The target was a MarR family transcriptional regulator from Eubacteriales: MKNIGKMIHVIDVKLKRKIDRLADEYNLTLIQFIAMEHIFIASKKGDVFQRDLEAALDVRRSTISNVLGILENKGYIRRESVVCDARLKKLVLTSAGESTFIEFEQRLAQDEAQDFQVFTDDEMETLLRLLKRLSETIK

The starting binder was a nanobody (VHH), numbered here sequentially along its chain: EVQLVESGGGLVQAGGSLRLSCAASGSISRIYMAGWYRQAPGKQRVVVASIYGDGDTLYSNSVKGRFTISRDNAKNTVYLQMNSLKPEDTAVYYCWLLLRNANEYWGQGTQVTVSS

Predicted structure:
Amino acid sequence: MKNIGKMIHVIDVKLKRKIDRLADEYNLTLIQFIAMEHIFIASKKGDVFQRDLEAALDVRRSTISNVLGILENKGYIRRESVVCDARLKKLVLTSAGESTFIEFEQRLAQDEAQDFQVFTDDEMETLLRLLKRLSETIK
Amino acid sequence: EVQLVESGGGLVQAGGSLRLSCAASGSISRIYMAGWYRQAPGKQRVVVASIYGDGDTLYSNSVKGRFTISRDNAKNTVYLQMNSLKPEDTAVYYCWLLLRNANEYWGQGTQVTVSS
């Protein structure tokens, strides 16, 4: 009998495979897309720096430097000087990066809607509430 | 069959407000995700705001603090409240609805024109 943690892991593996296949259609890797997502969301609350991505994605500095270099070369992100300290470079999505991220989110949402038809509306709302509570509790 | 009813566009002075609405009439499925997009003349269609079924929202930087997306699940309707409008907000605004039955709908677009 599998415990809840193992069930979550199995589901996560399946979802990551689907996301990775979708990212391939955009010539992006999964981690490149996740970096764009974090920059987009976190920039709503403040400036985003490379160290924030290192922490949030739990990856080595060399890995994130490579990811950001690729995204910059593709024109999806840019680096901007911070007014109070010109040595600090914040990360922002370009217009092309925002459009790509949102199109990807839209397609991912379509795929998720297809998968989650197995639930009633009430079951889906309960599932979302429980997952949000769990995610906020686990460190 | 689902019919999409879109309303609320028009002409407004800079600093003014408009409220757009978009409803999926005849649908029995609830909204899974929805969004508002806009396309200015000669530009690509871009996201303005998105809202998920749990109420989480995303806003483009260009509208943050000025626009508010919301929904009424009972009516399968999504709203975009646009405050402090600027001439650069002039565009055709499109709603996008993704229902829980995985069906997707786009609005026909509504013109928003902000004069100085």
């Amino acid at each position: 009998m599998k415990n809840i943690g193992k069930m979550i892991h199995v589901i996560d593996v399946k979802l990551k495979r689907k996301i990775d296949r979708l990212a391939d259609e955009y010539n992006l890797t999964l981690i490149q897309f996740i970096a764009m997502e974090h920059i987009f969301i976190a920039s709503k609350k403040g400036d985003v720096f490379q160290r924030d991505l290192e922490a949030a994605l739990d990856v080595r500095r060399s890995t994130i430097s490579n990811v950001l270099g690729i995204l910059e070369n593709k024109g999806y992100i840019r680096r901007e000087s911070v007014v109070c300290d010109a040595r600090l470079k914040k990360l922002v999505l370009t217009s092309a990066g925002e459009s790509t991220f949102i199109e990807f989110e839209q397609r991912l949402a379509q795929d998720e809607a297809q998968d989650f038809q197995v639930f009633t509306d009430d079951e889906m709302e309960t599932l979302l509430r429980l997952l949000k509570r769990l995610s906020e509790t686990i460190k | 069959e689902v019919q999409l009813v879109e309303s609320g566009g028009g002409l407004v002075q800079a600093g003014g407000s408009l409220r757009l609405s978009c409803a999926a009439s005849g649908s029995i499925s609830r909204i899974y995700m929805a969004g508002w997009y806009r396309q200015a003349p000669g530009k690509q269609r871009v996201v303005v705001a998105s809202i998920y079924g749990d109420g989480d929202t995303l806003y483009s930087n260009s509208v943050k603090g000025r626009f508010t997306i919301s929904r009424d699940n009972a009516k399968n309707t999504v709203y975009l409240q646009m405050n402090s409008l600027k001439p650069e907000d002039t565009a055709v605004y499109y709603c996008w609805l993704l229902l829980r039955n995985a069906n997707e709908y786009w609005g026909q677009g509504t013109q928003v024109t902000v004069s100085s």

The site was largely helical. The nanobody's CDR3 lay along the target's Gln106, Ala109, Gln110, Ala113 and Gln114. CDR1 reached the target's acidic Glu112, Asp121 and Glu125, CDR2 met Phe40 and Glu105, and the framework touched Ile102 and Gln106. All structures and binding effects described here are model predictions, not experimental findings.

## Variant 1: Leu98 and Glu104

When introduced together into the binder's CDR3, Leu98 to Tyr and Glu104 to Leu greatly impaired predicted binding. Leu98 had packed against the target's Ala109 and Gln110, and Glu104 had hydrogen-bonded to Gln110. The variant could not be placed reliably on the target. Added bulk and a lost polar partner were both plausible causes.

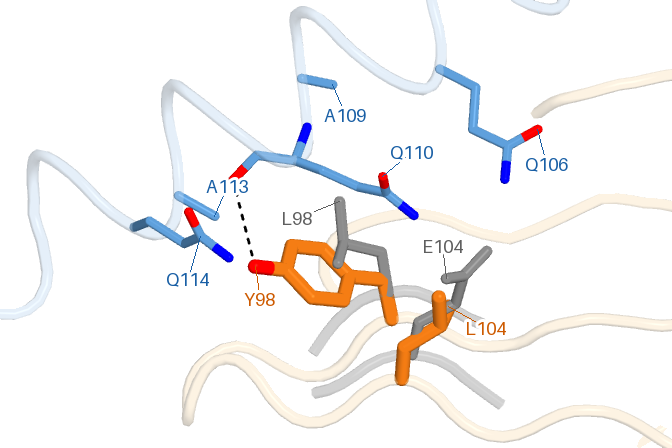
Leu98 to Tyr and Glu104 to Leu near the target's Ala109 and Gln110, with old side chains gray, new ones orange and target residues blue. Each close-up shows one of several predicted models, with close polar atoms joined by dashes; the text follows the consensus of the predictions, so the two can differ.

## Variant 2: Tyr52 and Glu104

Tyr52 to Leu in CDR2, with Glu104 to Gln in CDR3, was expected to strengthen the complex greatly. Position 52 gave up its hydrogen bond to the target's Glu105 and made no stable contact, while Gln104 kept the bond to Gln110. The binder's Met33 gained packing on Glu105, Leu58 gained Ile41, and Asp56 formed a salt bridge with Lys44, although Tyr32 stopped packing on Glu112.

A smaller residue at 52 may have let its neighbors settle, and shedding a negative charge may have suited this acidic surface, but neither mutation was tested alone. This variant became the current lead.

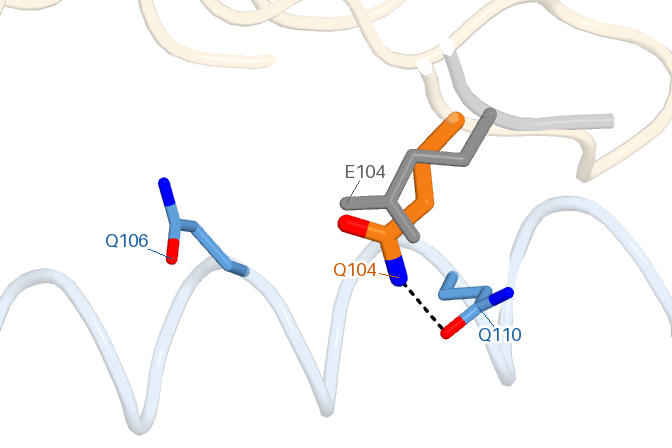
Glu104 to Gln beside the target's Gln106 and Gln110.

## Variant 3: Arg100 and Ala102

Next came Arg100 to His with Ala102 to Gln, both in CDR3, giving a far looser predicted binder than the current lead. Arg100 had only grazed the target. Ala102 had packed on the target's Ala113 and Gln114, with its backbone hydrogen-bonded to Gln110. No dependable binding mode emerged. Glutamine may have been too large for that close approach, though histidine could also have contributed.

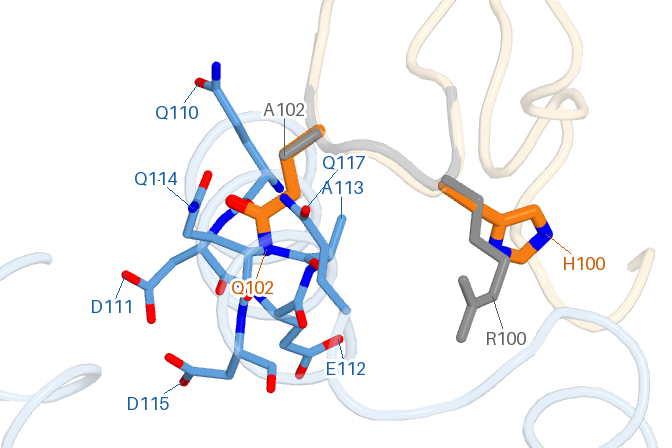
Ala102 to Gln and Arg100 to His, laid onto the earlier design's pose near the target's Gln110, Ala113, Gln114 and Gln117.

## Variant 4: Leu98

In CDR3, Leu98 to Val impaired predicted binding. The shorter side chain still touched the target's Gln110 but no longer reached Ala109. The binder's Met33, Asp56 and Leu58 also lost the contacts gained in variant 2, and new packing by Tyr32, Tyr37 and Lys64 evidently did not compensate. Leucine's reach seemed to matter.

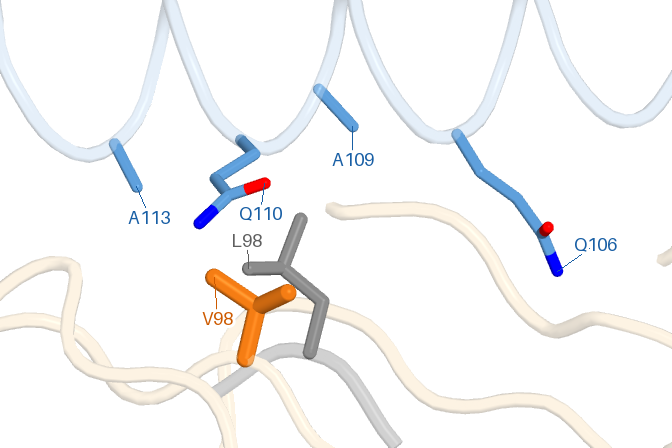
Leu98 to Val beside the target's Ala109 and Gln110.

## Variant 5: Leu98

Leu98 to Phe was expected to weaken the complex severely. Leucine's packing on the target's Ala109 and Gln110 gave way to a complex with no well-defined arrangement. Since phenylalanine is also hydrophobic, the likely problem was fitting a broad, rigid ring against the helix.

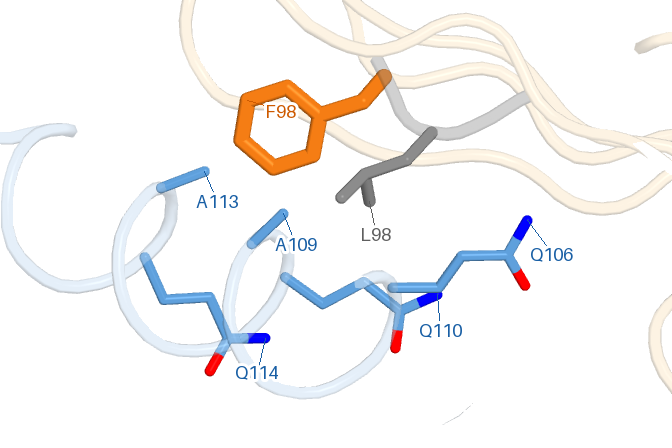
Leu98 to Phe near the target's Ala109, Gln110 and Ala113.

## Variant 6: Gly53 and Leu98

Pairing Gly53 to Leu in CDR2 with Leu98 to Pro in CDR3 gave a much looser predicted binder than the current lead. Gly53 had made no lasting contact, whereas Leu98 had rested on the target's Ala109 and Gln110. The variant's position was uncertain. Either mutation could have distorted its loop, because glycine permits unusual backbone angles and proline restricts them.

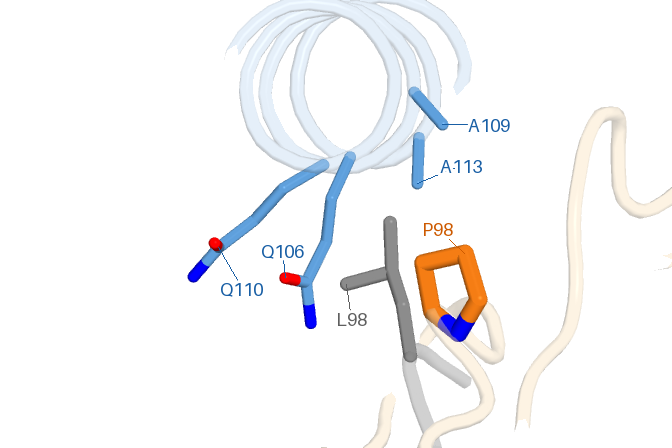
Leu98 to Pro near the target's Ala109 and Gln110.

## Variant 7: Asn101 and Ala102

Introduced into CDR3, Asn101 to His and Ala102 to Trp sharply impaired predicted binding. Both original residues had made backbone hydrogen bonds, Asn101 to the target's Gln117 and Ala102 to Gln110. No reliable complex was modelled. Such bonds hold a loop close to its partner, probably leaving little room for tryptophan, although the two mutations were not separated.

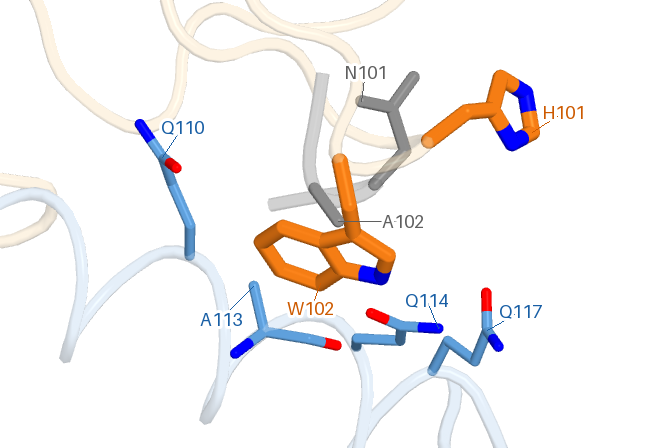
Ala102 to Trp and Asn101 to His near the target's Gln110, Ala113, Gln114 and Gln117.

## Variant 8: Leu58

Leu58 to Val in CDR2 was expected to strengthen the complex. Leucine had packed on the target's Phe40, Ile41 and Phe101, and valine kept the first two. The binder's Leu52 now took up Phe101, and Asp56 packed on Ile41. The compact side chain apparently let CDR2 fit this hydrophobic patch better, despite bringing the binder's Asp54 near the like-charged Glu37. This variant became the current lead.

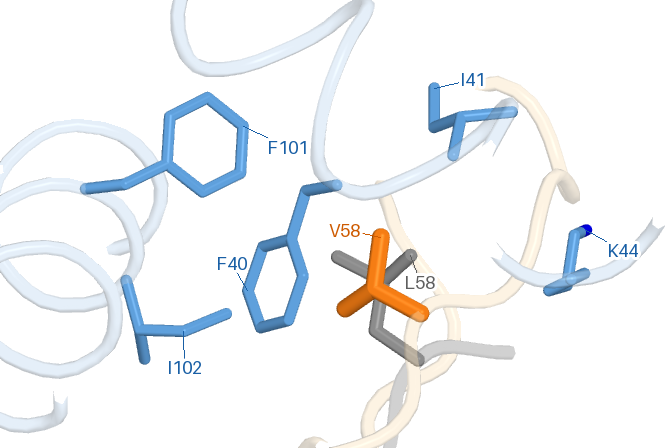
Leu58 to Val beside the target's Phe40, Ile41 and Phe101.

## Variant 9: Val58 and Gln104

With Val58 to Met in CDR2 and Gln104 to Glu in CDR3, the binder was predicted to be far looser than the current lead. Met58 kept the target's Phe40 and reached Phe101 and Glu105, but left Ile41, while the binder's Leu52 lost Phe101. Glu104 only brushed Gln110, where glutamine had hydrogen-bonded. New bonds from the binder's Arg100 to the target backbone did not offset these losses.

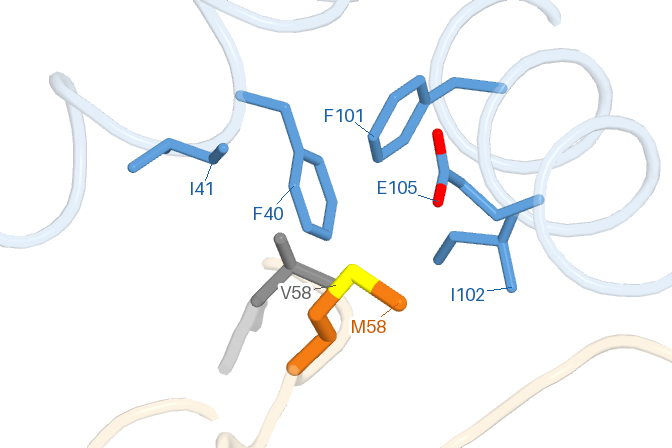
Val58 to Met among the target's Phe40, Ile41, Phe101 and Glu105.

## Variant 10: Ser50 and Val58

Introducing Ser50 to Asn and Val58 to Thr into CDR2 greatly impaired predicted binding. Position 50 made only slight contact with the target's Ile102, before and after. Thr58 kept Phe40 but lost Ile41, and the binder's Tyr32 and Met33 lost packing too. Threonine resembles valine in shape, so its hydroxyl may have suited the hydrophobic patch poorly, though Asn50 may have shared responsibility.

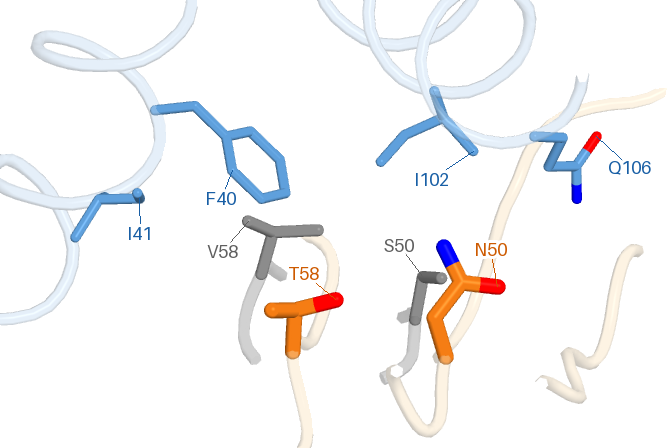
Val58 to Thr and Ser50 to Asn near the target's Phe40, Ile41 and Ile102.

## Variant 11: Ala102

Ala102 to Tyr in CDR3 was expected to weaken the complex greatly. Alanine had nestled against the target's Ala113 and Gln114, whereas the variant found no convincing placement. This single mutation supported the inference from variants 3 and 7 that large side chains did not fit here.

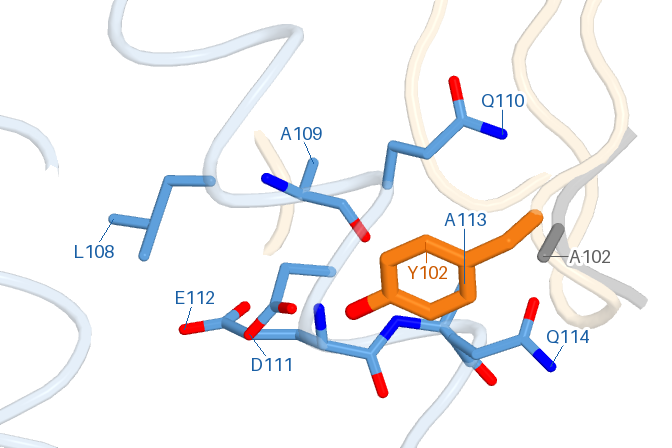
Ala102 to Tyr, laid onto the earlier design's pose near the target's Gln110, Ala113 and Gln114.

## Variant 12: Ala102

Ala102 to Gly produced a much looser predicted binder than the current lead. The backbone bond to the target's Gln110 and the packing on Ala113 and Gln114 faded to glancing contacts, and the binder's Tyr32 and Met33 lost packing as well. Alanine's methyl group probably both filled a small space and steadied the loop.

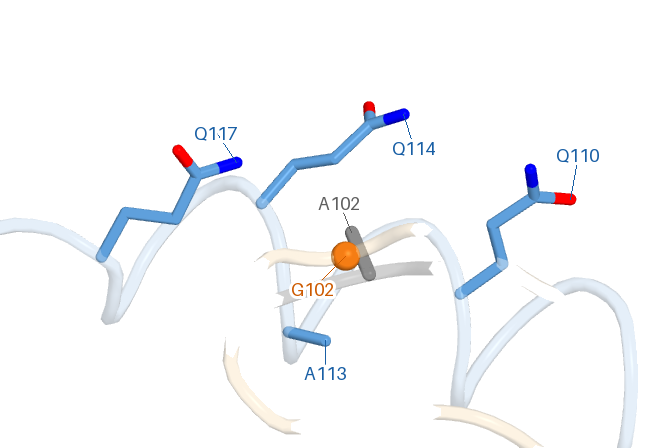
Ala102 to Gly beside the target's Gln110, Ala113 and Gln114.

## Variant 13: Thr57 and Trp96

Together, Thr57 to Gln in CDR2 and Trp96 to Tyr in CDR3 had essentially no effect on predicted binding. Gln57 kept a side-chain hydrogen bond to the target's Lys44, although the backbone bond and the binder's Asp56 salt bridge to that lysine disappeared. Tyr96 packed on Gln106 as tryptophan had. Both replacements preserved the original chemical character, which may explain the tolerance. Neither was carried forward.

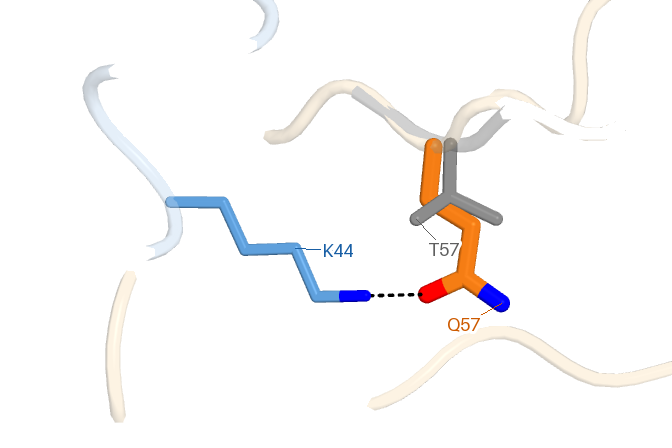
Thr57 to Gln beside the target's Lys44.

## Variant 14: Leu52

Leu52 to Gln in CDR2 was expected to weaken the complex markedly. Leucine had packed on the target's Phe101, but glutamine merely skimmed Glu105. The binder's Met33 lost Glu105, and Val47 lost Glu98. A polar amide was probably a poor substitute for leucine beside the aromatic ring.

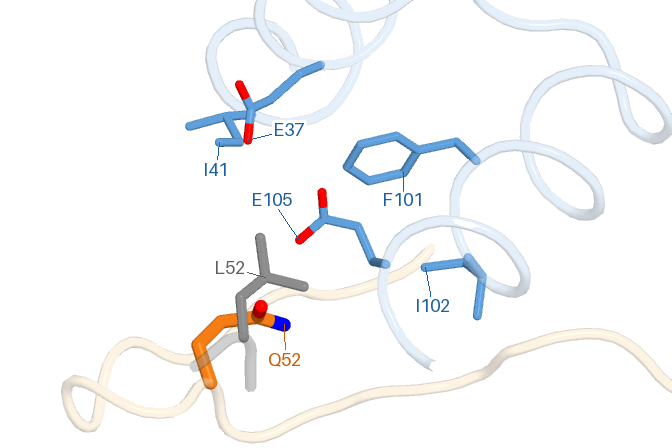
Leu52 to Gln near the target's Phe101 and Glu105.

## Variant 15: Met33

Met33 to Phe in CDR1 gave a far looser predicted binder than the current lead. Methionine had spanned the target's Glu105, Gln106 and Ala109, while phenylalanine kept only the last two. The binder's Leu52 and Asp56 also lost their packing on Phe101 and Ile41. A flexible chain seemed to follow this helix better than a rigid ring.

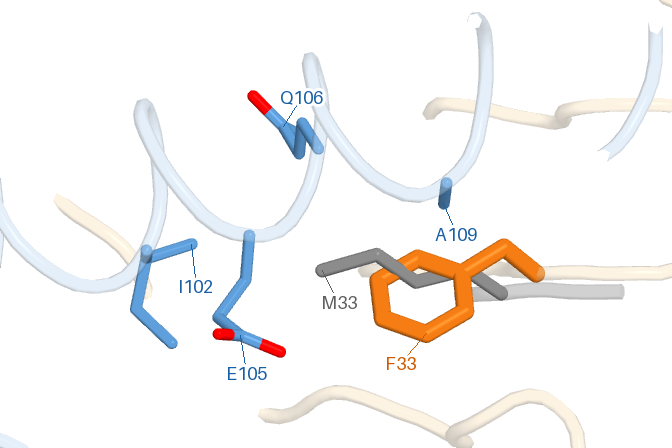
Met33 to Phe beside the target's Glu105, Gln106 and Ala109.

## Variant 16: Val58

Introduced alone into CDR2, Val58 to Met severely impaired predicted binding. Methionine kept the target's Phe40 but lost Ile41, the binder shifted, and its Tyr32 and Met33 lost packing. The longer chain apparently disturbed the fit. It could therefore have accounted for variant 9, leaving the effect of Glu104 unresolved.

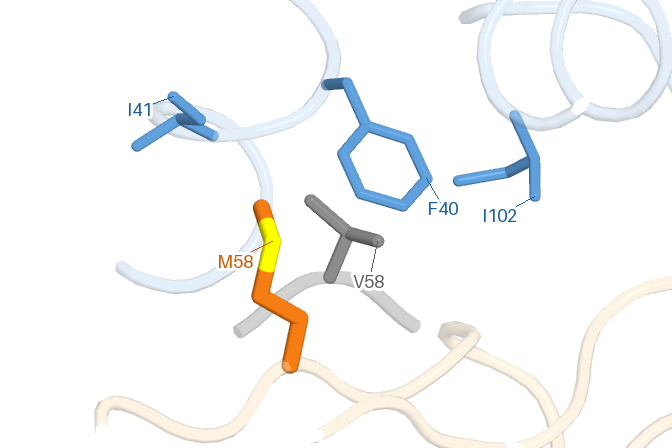
Val58 to Met near the target's Phe40, Ile41 and Ile102.

## Variant 17: Leu98 and Asn101

Leu98 to Tyr with Asn101 to Gln, both in CDR3, was expected to weaken the complex greatly. Leu98 had packed on the target's Ala109 and Gln110, and the Asn101 backbone had bonded to Gln117. The variant had no trustworthy placement. This matched the other aromatic substitutions at 98, so it revealed little about Gln101.

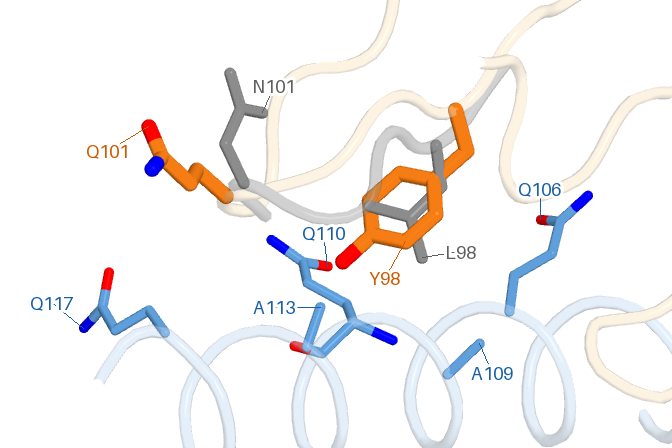
Leu98 to Tyr and Asn101 to Gln near the target's Ala109, Gln110 and Gln117.

## Variant 18: Arg30 and Asp56

Combining Arg30 to Ser in CDR1 with Asp56 to Phe in CDR2 gave a much looser predicted binder than the current lead. Arg30 had formed a salt bridge with the target's Asp121, and Asp56 one with Lys44 while packing on Ile41. No clear binding mode remained. Removing charge pairs at both ends of the site was a plausible cause, though their separate contributions were unknown.

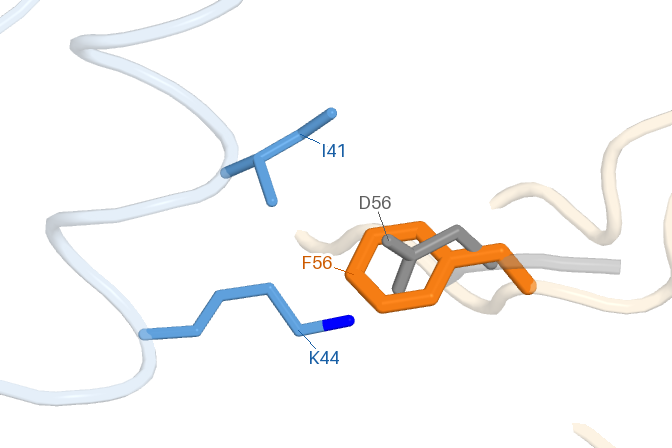
Asp56 to Phe near the target's Ile41 and Lys44.

## What the predictions favored

The best design overall was variant 8, which carried Tyr52 to Leu, Leu58 to Val and Glu104 to Gln and was predicted to bind far better than the starting nanobody.

Its sequence was: EVQLVESGGGLVQAGGSLRLSCAASGSISRIYMAGWYRQAPGKQRVVVASILGDGDTVYSNSVKGRFTISRDNAKNTVYLQMNSLKPEDTAVYYCWLLLRNANQYWGQGTQVTVSS

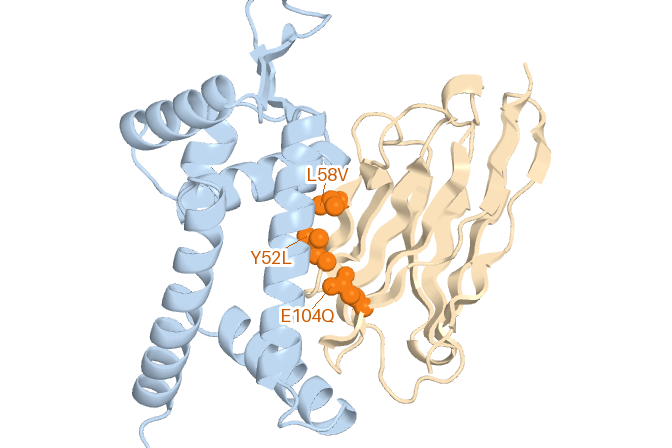
The final complex, with the target pale blue, the binder pale orange and side chains that differ from the start as orange spheres.

At the target's patch of Phe40, Ile41 and Phe101, the predictions favored modest aliphatic side chains, with leucine at binder position 52 and valine at 58. Along the target helix from Glu105 to Gln114, they favored a close fit: flexible methionine at binder position 33, leucine at 98 and alanine at 102, with Gln104 hydrogen-bonded to Gln110. The binder's Arg30 and Asp56 supplied complementary charges for the target's Asp121 and Lys44, although neither was tested alone. A polar residue at 57 and an aromatic one at 96 appeared to allow some variation.

The predictions argued against aromatic rings at binder positions 33, 98 and 102, against shortening 98 or 102, against methionine at 58, and against polar side chains facing the hydrophobic patch.